# Swaps in an antibody Fv against UniProt O27280

The target is the protein with UniProt accession O27280: MDSMNVPEVLEIKRIVEESESVKTFIFSWDFRREVRPGQFVMVWDFRDEKPMSVSLIDPVRSEIGISIRRVGEFTDRVHGLSEGDLLGIRGPYGRGFELMGRDILLVGGGIGMAPLAALADEATARGMRVDALVAARTADELLFLDRLEAAGVNISTCTDDGSCGFKGFAHERLLTLEENHDMAAVCGPEPMMFQVMRILDERDVPAQLSLERYMKCAVGICGQCCLDDTGFRVCAEGPVFWSQELSRVREFGRYRRDPAGRRVPW

The starting Fv, numbered sequentially along its heavy (H:) and light (L:) chains: VH: QVQLQQSGPGLVKPSQTLSLTCAISGDSVSSDSAAWNWIRQSPSRGLEWLGRTYYTSKWYNDYAVSVKSRITINPDTSKNQFSLQLNSVTPEDTAVYYCAREYPGDYYGMDVWGQGTLVTVSS VL: QSVLTQPPSASGTPGQRVTISCSGSSSNIGNYYVYWYQQLPGTAPKLLIYGNDQRPSGVPDRFSGSKSGTSASLAITGLQAEDEADYYCQSYDSSLSGYVFGGGTKLTVL

Predicted structure:
Amino acid sequence: MDSMNVPEVLEIKRIVEESESVKTFIFSWDFRREVRPGQFVMVWDFRDEKPMSVSLIDPVRSEIGISIRRVGEFTDRVHGLSEGDLLGIRGPYGRGFELMGRDILLVGGGIGMAPLAALADEATARGMRVDALVAARTADELLFLDRLEAAGVNISTCTDDGSCGFKGFAHERLLTLEENHDMAAVCGPEPMMFQVMRILDERDVPAQLSLERYMKCAVGICGQCCLDDTGFRVCAEGPVFWSQELSRVREFGRYRRDPAGRRVPW
Amino acid sequence: QVQLQQSGPGLVKPSQTLSLTCAISGDSVSSDSAAWNWIRQSPSRGLEWLGRTYYTSKWYNDYAVSVKSRITINPDTSKNQFSLQLNSVTPEDTAVYYCAREYPGDYYGMDVWGQGTLVTVSS
Amino acid sequence: QSVLTQPPSASGTPGQRVTISCSGSSSNIGNYYVYWYQQLPGTAPKLLIYGNDQRPSGVPDRFSGSKSGTSASLAITGLQAEDEADYYCQSYDSSLSGYVFGGGTKLTVL
């Protein structure tokens, strides 16, 4: 059995408070193991295990960061931890983002900016021009703005309530933005991603989107992360998909399935 | 600029200990960003990683499984060097031995190599 | 016998494109970064590619690396006489808990 399939117990080296509801937990990491923006890890608090996207990839300091939004019992417990406390990490898993061309657009909603922040760092290190549309419900929930600015990313913001930047949804702001990108990377609430994908498809901008589904094994065996229509496993064939792959998936953006497999609306 | 200068005997008798030293200039053996490696090269085996030593909060060693029972790599901070000892050698240990810096961290590869030392194991 | 498999030789004429393959497994190339080293005759290896496809400062952009699944490739475009050397891929192997090298490819420039 490959050692990446067994949780490694790691000490929390540093905690960054990104917002009132989001913290980034930073760990020392062995950078002989490949890690790509858009991949995920399974975080184990010795009771439950949940998938989390990698938000920081820093080979110079040998650090990896995982950003976690407080949304329930598991994340409440993890948010209660301090530097020096332990978490189990297994992975990374999944297919990460692929960079192409010289100009990339990032569209992130809420915690969906976490994997895109990692991608922005890589894209700027490779000399690409990076534009980011950062969306949230309120100004207090906009993530990674200072980090993106320090990396030289050109930032546009939107908030549902208009407290910062454009008032409205990400896809509405996108219609007012420059159309000349070689590719786009999108991550956030699935209804947002669906609307953004439609606009990008009409503009002939190749887009990659990061999906979230219920996961148990994370290695493609149990089938809990499968998409309707195609049978793609989000943990193995994704979580990052090209828009062309998703355009054939009737489920995407329209409904989801709970852990019992029932269709529920977004 | 960082340079690695190797020294040690080129002939070792079977069953004895191979001992080589790598002197560092332009960097510190105790740098918390570097790891100090030994690699050997022979016609029959090509390049073969033997092990490394590095310092973070304390000294650590990683050794190749194939030689783990016979190898020791030691830093010497006072002389700014690190050594290789390989016990109980046989003619199969005949090779050119290299030291190399891995810097910075584990991601960037072995950026500086010593000049190489041919060690022949023969009676 | 090397953990990573390379063709023992490759050749090309000046100006051509040459590729050198490196085959491994999920215990190495599939999950770990790939590095390439150039070794000119009578010299120590020199780092050519790190992190699958990144070049250190001073390495010409006609050298490029790539990775797909459990295989990696080094491409050399605009081949020059000075490129005649041995080329080695390298990765980490989790089952051996150590660095592993390919058997090397001798590149001849005709």

All structures and effects on binding here are computed predictions, not measurements.

## Mutant 1

With the starting Fv as parent, what does L:N31K + L:Y33L do?

Result: It is predicted to weaken binding greatly. In the parent, L:Tyr33 lies against Phe31, Arg33 and Glu34 of the target (whose residues carry no prefix) and hydrogen-bonds to the backbones of Arg32 and Val35. L:Asn31 touches Met4 and shares a backbone hydrogen bond with Glu34. The mutant cannot be placed reliably. Losing the well-connected aromatic ring is a plausible cause, though neither swap is isolated.

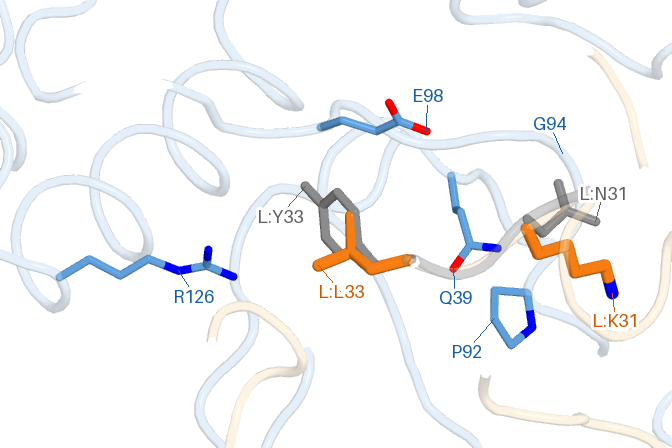
L:N31K + L:Y33L, with the parent overlaid on the new pose near Gln39, Glu98 and Arg126; old side chains are gray, new ones orange and target residues blue. Each close-up shows one of several predicted models, with close polar atoms joined by dashes; the text goes by what most predictions agree on, which may be fewer bonds.

## Mutant 2

How does L:N31S + L:D53E + L:Q54R fare?

Result: By the model, it is far less likely to bind. The pose shifts, and L:Ser31 keeps the backbone bond to Glu34 but loses Met4. L:Glu53 retains the salt bridge to Arg126 while approaching Glu122, a possible source of repulsion. L:Arg54 only grazes Ala125.

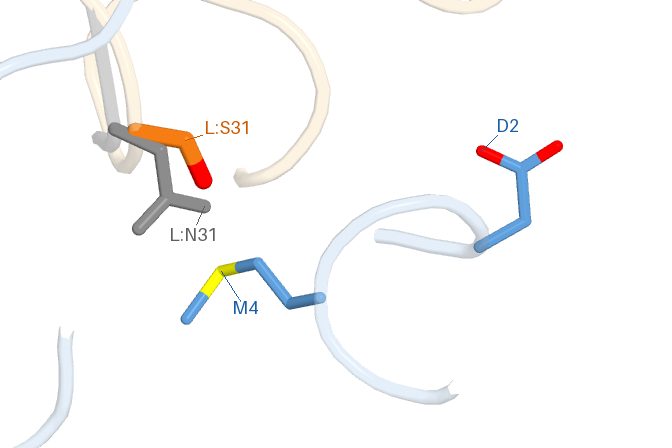
L:N31S beside the target's Asp2 and Met4.

## Mutant 3

What follows from H:D106E + L:N31S?

Result: The pair is predicted to be slightly helpful, and this mutant becomes the parent. H:Glu106, like the aspartate, rests against Arg32 near the similarly charged Asp30. L:Ser31 gives up Met4 and keeps its bond to Glu34. These contacts do not explain the gain.

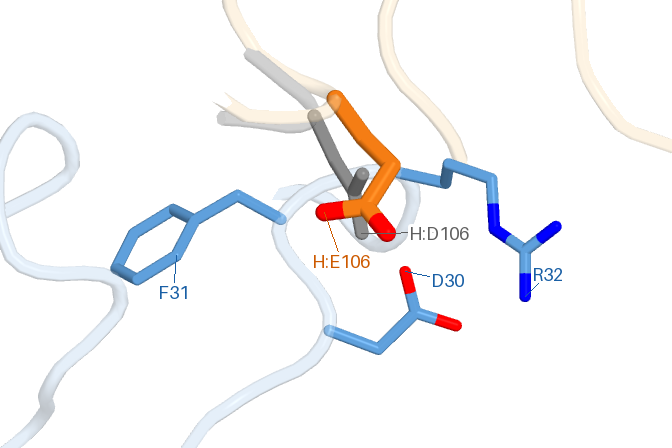
H:D106E beside the target's Asp30, Phe31 and Arg32.

## Mutant 4

What is the effect of H:R52D + H:Y108W + L:S31R + L:Y33Q?

Result: Predicted binding weakens sharply, and no dependable pose emerges. Replacing H:Arg52 could relieve repulsion from Arg32, but the mutant also replaces H:Tyr108, which covers Pro59 and Val60, and again removes the L:Tyr33 ring. No single swap can be blamed.

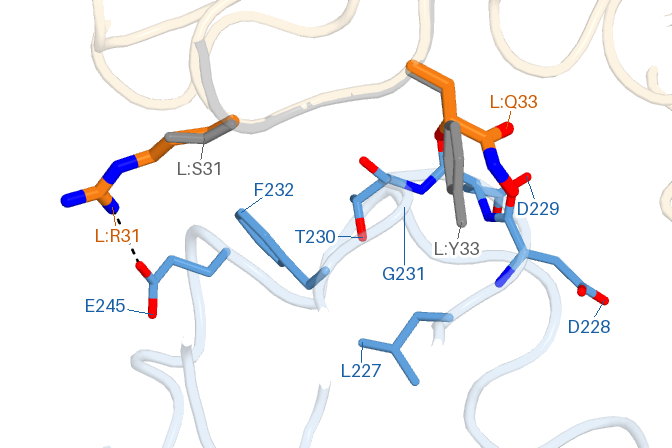
L:S31R + L:Y33Q, with the parent overlaid on the new pose near target residues Leu227 to Phe232 and Glu245.

## Mutant 5

How does H:R52E + H:P104Y + L:S31R + L:Y32E + L:Y33R compare with the parent?

Result: It is about as likely to bind, by the model, and the parent stays. The pose, however, is different. H:Glu52 forms a salt bridge with Arg102, H:Tyr104 leans on that arginine, and L:Arg31 pairs with Asp131. Light positions 32 and 33 leave the target's Phe31 to Val35 stretch, suggesting that their tyrosines help specify the original site.

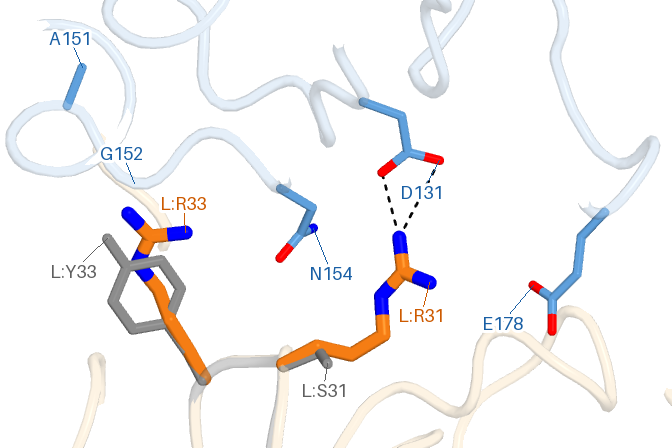
L:S31R + L:Y33R, with the parent overlaid on the new pose near the target's Asp131, Ala151, Gly152 and Asn154.

## Mutant 6

What happens with H:G105R + H:E106D + L:D53N?

Result: The model suggests it is probably harmful, so it is dropped. H:Asp106 gains a salt bridge and a backbone bond to Arg32, while H:Arg105 merely brushes Pro59. Neutral L:Asn53 reduces the Arg126 salt bridge to a hydrogen bond, and H:Tyr108 loses Pro59 and Val60. Those losses may outweigh the gains.

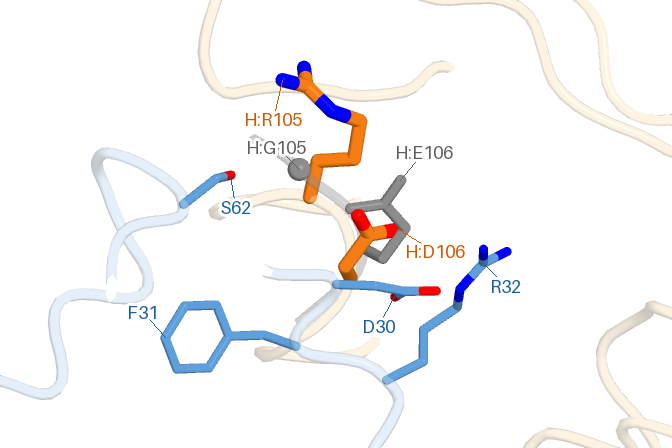
H:G105R + H:E106D with the target's Asp30, Phe31, Arg32 and Ser62.

## Mutant 7

What does H:E106D + L:S94D do?

Result: It is predicted to weaken binding. H:Asp106 keeps the glutamate's neighbours, Asp30 and Arg32, and L:Asp94 turns a faint contact with Ser3 into a hydrogen bond. Nothing here accounts for the decline.

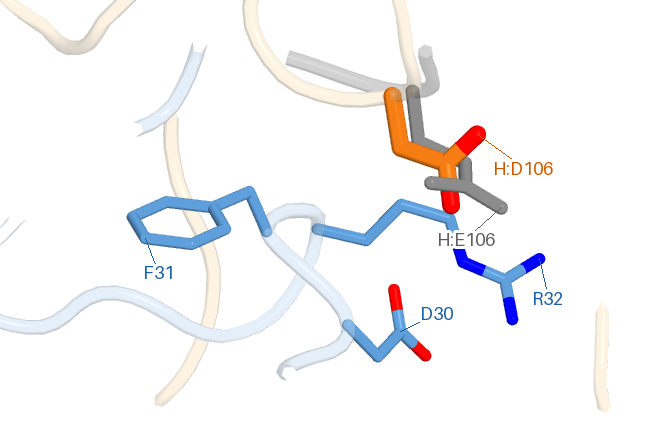
H:E106D beside the target's Asp30, Phe31 and Arg32.

## Mutant 8

How does H:D62E + H:G105S + H:E106D + L:Q54R + L:S94N fare?

Result: It is predicted to strengthen binding and becomes the parent. H:Glu62 and H:Asp106 both gain salt bridges to Arg32, the former presumably through its longer reach. H:Ser105 hydrogen-bonds to the Pro59 backbone, and L:Asn94 to Ser3. L:Arg54 bonds to the Ala125 backbone and lies along Arg126 despite their shared charge. Flanking Arg32 with acids is a reasonable explanation, but the credit belongs to the whole set.

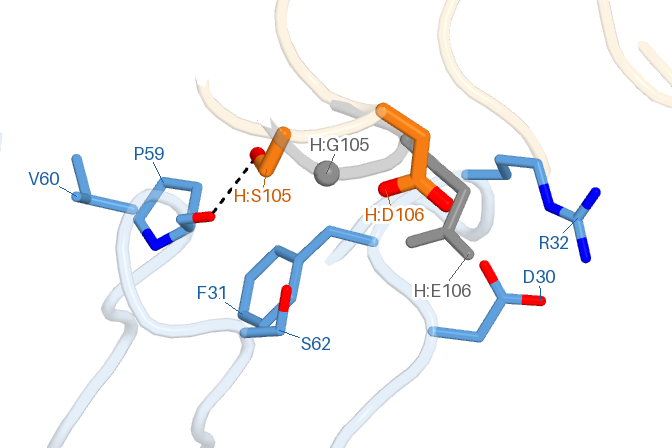
H:G105S + H:E106D with the target's Asp30, Arg32, Pro59 and Val60.

## Mutant 9

What comes of H:S105R + H:D106H?

Result: The swaps are predicted to be harmless, and the parent stays. H:Arg105 loses the bond to Pro59. H:His106 trades Arg32 for contact with Phe31 and removes the repulsion from Asp30. These changes may cancel, and this salt bridge appears dispensable.

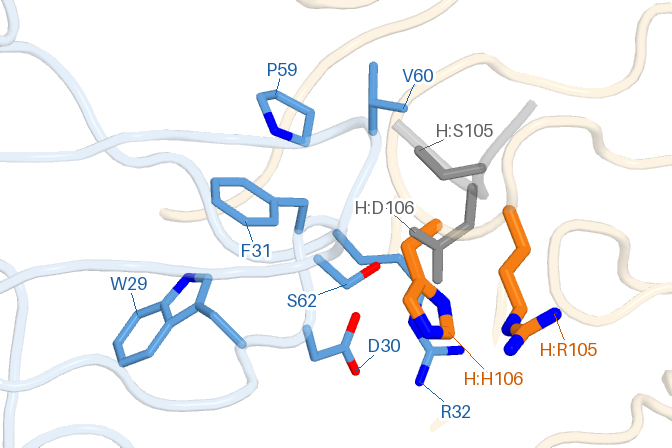
H:S105R + H:D106H with the target's Asp30, Phe31, Arg32 and Pro59.

## Mutant 10

What is the effect of H:N61Y + L:Y35W?

Result: Predicted binding is about unchanged, and neither swap is kept. Heavy position 61 makes no lasting contact before or after. L:Trp35 settles against Arg32, whereas the tyrosine only skimmed Phe31, yet the pair brings no evident benefit.

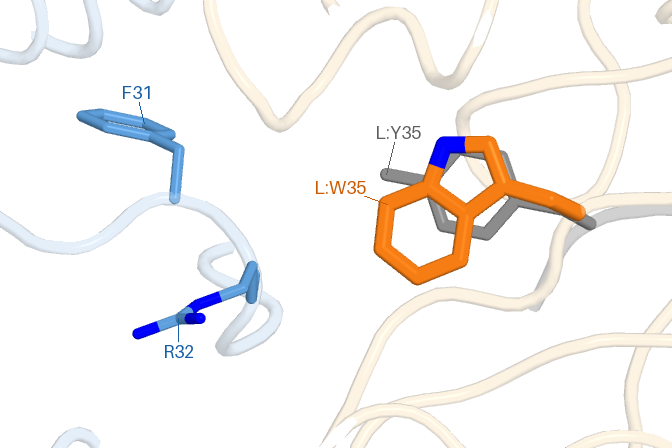
L:Y35W beside the target's Phe31 and Arg32.

## Mutant 11

How does H:S105R + L:G30K compare?

Result: By the model, it is about as likely to bind as the parent, which stays. The Pro59 hydrogen bond disappears, perhaps offset by H:Asp106 meeting Phe31. L:Lys30 hardly reaches Glu34 and forms no salt bridge despite its complementary charge.

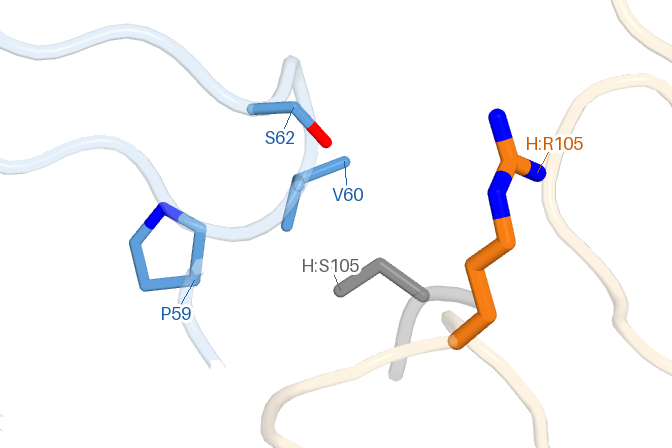
H:S105R near the target's Pro59, Val60 and Ser62.

## Mutant 12

What follows from H:A35Y + H:S105R?

Result: The pair is predicted to be very harmful. H:Arg105 now engages Val60 and L:Ser26 bonds to Asp2, but H:Asp106 loses Arg32. Since mutants 9 and 11 tolerate H:Arg105, suspicion falls on H:Tyr35. It has no steady contact with the target, so its bulk may act by displacing the neighbouring CDR-H3 loop.

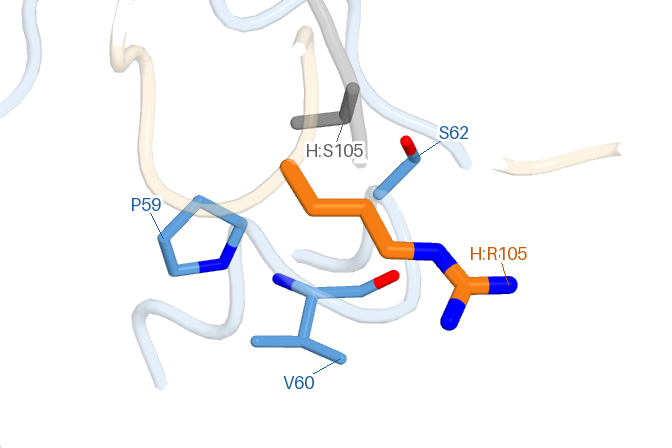
H:S105R with the target's Pro59, Val60 and Ser62.

## Mutant 13

What does H:Y103F + H:S105R do?

Result: It is predicted to strengthen binding slightly and becomes the parent. Neither new side chain holds the target steadily. The Pro59 bond goes and H:Asp106 gains Phe31, but both also happen in mutant 11, so the contacts leave the gain unexplained.

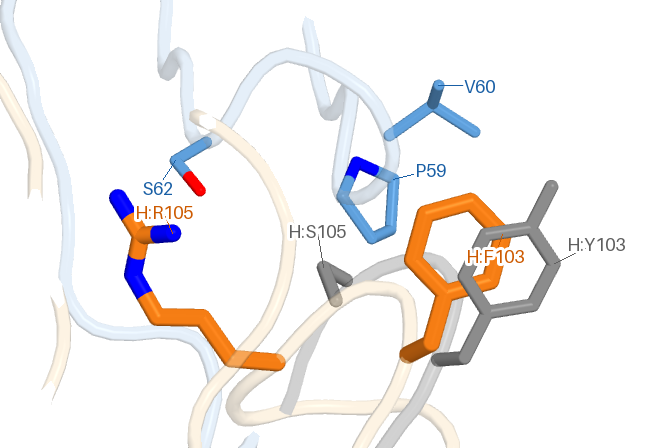
H:Y103F + H:S105R near the target's Pro59, Val60 and Ser62.

## Mutant 14

What happens with L:D53E + L:R54D?

Result: The effect is predicted to be neutral, and the parent stays. Both acids form salt bridges with Arg126, ending the like-charge pairing at light position 54, and L:Ser31 and L:Tyr32 pick up Met4. One acid facing Arg126 may already be enough.

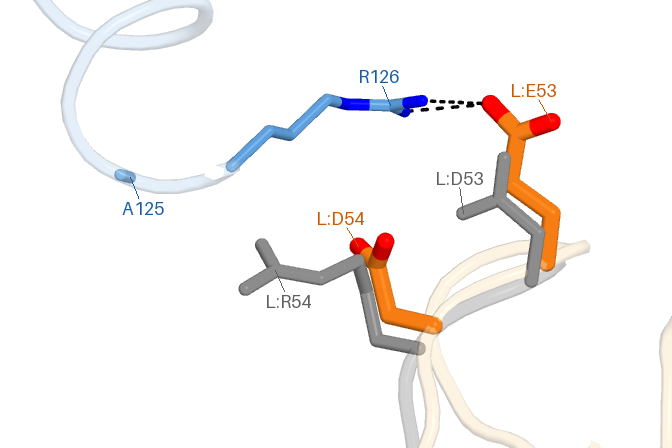
L:D53E + L:R54D beside the target's Ala125 and Arg126.

## Mutant 15

How does L:S31D fare alone?

Result: It is predicted to be harmless but is not adopted. The bond to Glu34 survives, as expected for one made between backbones. New hydrogen bonds from L:Tyr32 and L:Asn94 to Asp2 bring no clear advantage.

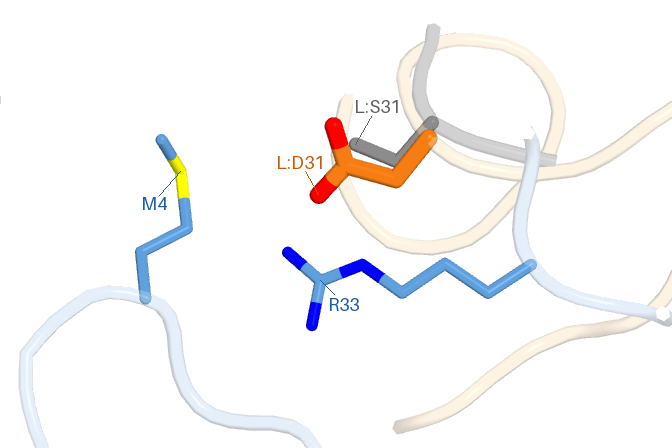
L:S31D beside the target's Met4 and Arg33.

## Mutant 16

What comes of H:S33T + L:S31D?

Result: Modelled binding stays about level, and the parent is retained. Heavy position 33 has no lasting target contact as serine or threonine, and L:Asp31 preserves the backbone bond to Glu34.

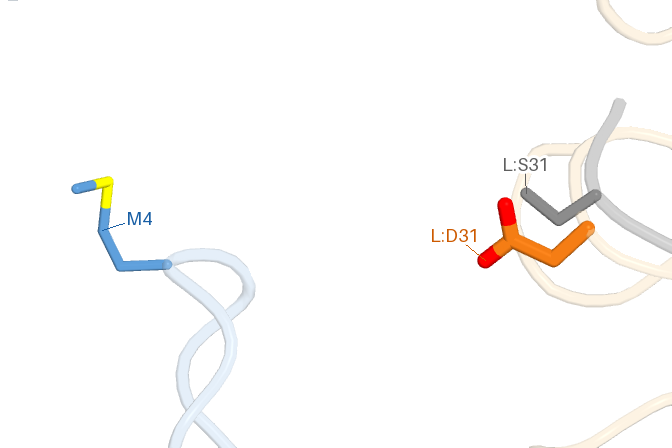
L:S31D beside the target's Met4.

## Mutant 17

What is the effect of H:R52H + H:F103Y?

Result: The pair is predicted to make little difference and is not kept. H:His52 removes a positive charge beside Arg32 but scarcely contacts it, and H:Tyr103 stays off the target. L:Tyr32 and L:Asn94 gain Met4. The repulsion from H:Arg52 may be minor, or the second swap may mask its relief.

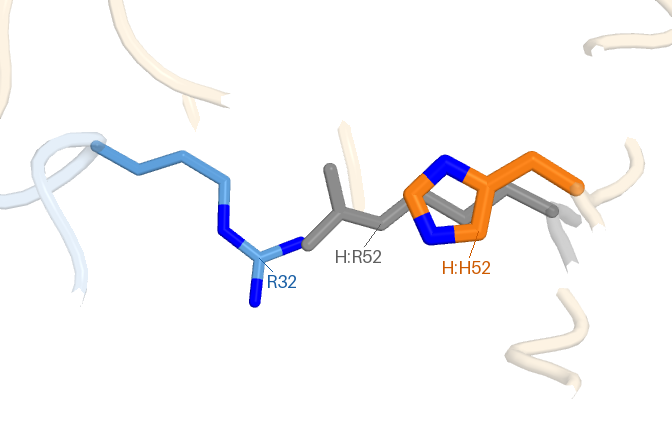
H:R52H beside the target's Arg32.

## Mutant 18

How does H:F103Y + L:G51S compare?

Result: It is less likely to bind, by the model. Neither position holds the target directly, yet H:Tyr108 loses Val60 while other residues gain contacts with Phe31, Arg32 and Met4. The effect seems indirect. Serine may strain a loop shaped by glycine, though the two swaps are not separated.

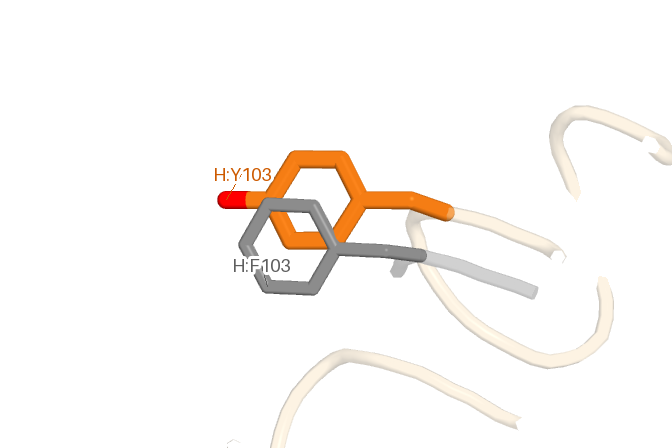
H:F103Y, with no target residue near enough to draw.

## Mutant 19

What does H:S33T + L:S31D + L:Y35W do?

Result: It is predicted to be slightly helpful, and all three swaps are kept. L:Trp35 lies against Arg32, H:Thr33 brushes Val60, and L:Asp31 keeps its Glu34 bond despite nearby Asp2. Only the tryptophan distinguishes this from mutant 16, suggesting that its broad ring suits the flat, charged end of arginine. The benefit may depend on context, since mutant 10 shows none.

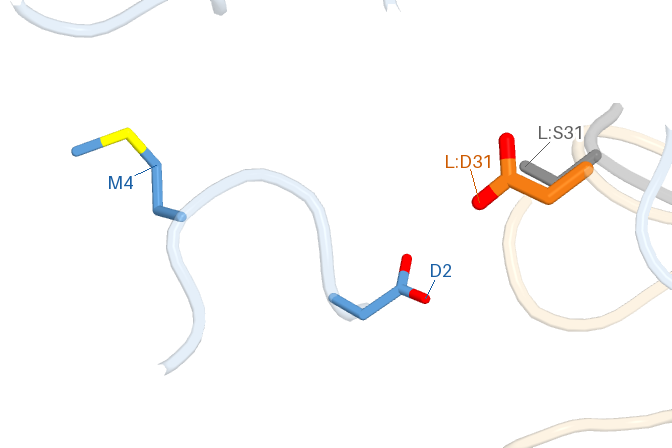
L:S31D beside the target's Asp2 and Met4.

## What the target wants

Mutant 19 is the best design overall, with a confidently modelled interface, and is predicted to be far more likely to bind than the start: VH: QVQLQQSGPGLVKPSQTLSLTCAISGDSVSSDTAAWNWIRQSPSRGLEWLGRTYYTSKWYNEYAVSVKSRITINPDTSKNQFSLQLNSVTPEDTAVYYCAREFPRDYYGMDVWGQGTLVTVSS VL: QSVLTQPPSASGTPGQRVTISCSGSSSNIGDYYVWWYQQLPGTAPKLLIYGNDRRPSGVPDRFSGSKSGTSASLAITGLQAEDEADYYCQSYDNSLSGYVFGGGTKLTVL

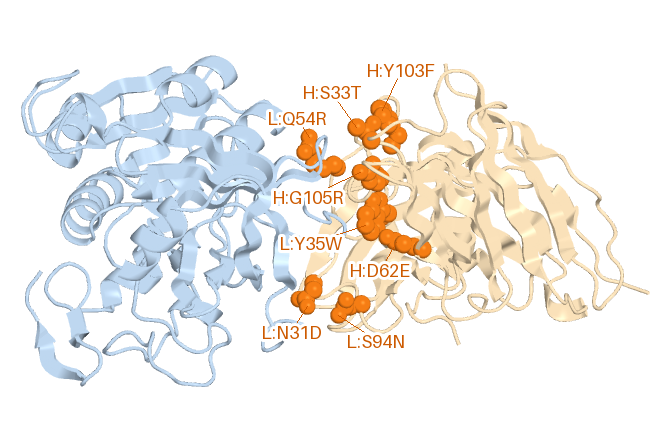
The final complex, with the target pale blue, the binder pale orange and side chains that differ from the start as orange spheres.

The predictions favor surrounding Arg32 with aromatic rings and acids: L:Tyr32, L:Tyr33, L:Trp35, L:Tyr92 and L:Tyr99, together with H:Glu62 and the more replaceable H:Asp106. L:Tyr33 spans Phe31 to Val35, while Glu34 takes a salt bridge from L:Lys67 and a hydrogen bond from L:Asn52. Light position 31 bonds to Glu34 through its backbone and accepts asparagine, serine or aspartate.

At the edges, the predictions favor the rings of H:Pro104, H:Tyr107 and H:Tyr108 over the nonpolar Pro59 and Val60, and an acid at light position 53 facing Arg126, where a second acid adds nothing evident.

Although the evidence comes from combined swaps, the predictions argue against replacing L:Tyr33, adding bulk at H:Ala35, altering L:Gly51 or drawing H:Tyr108 away from Val60.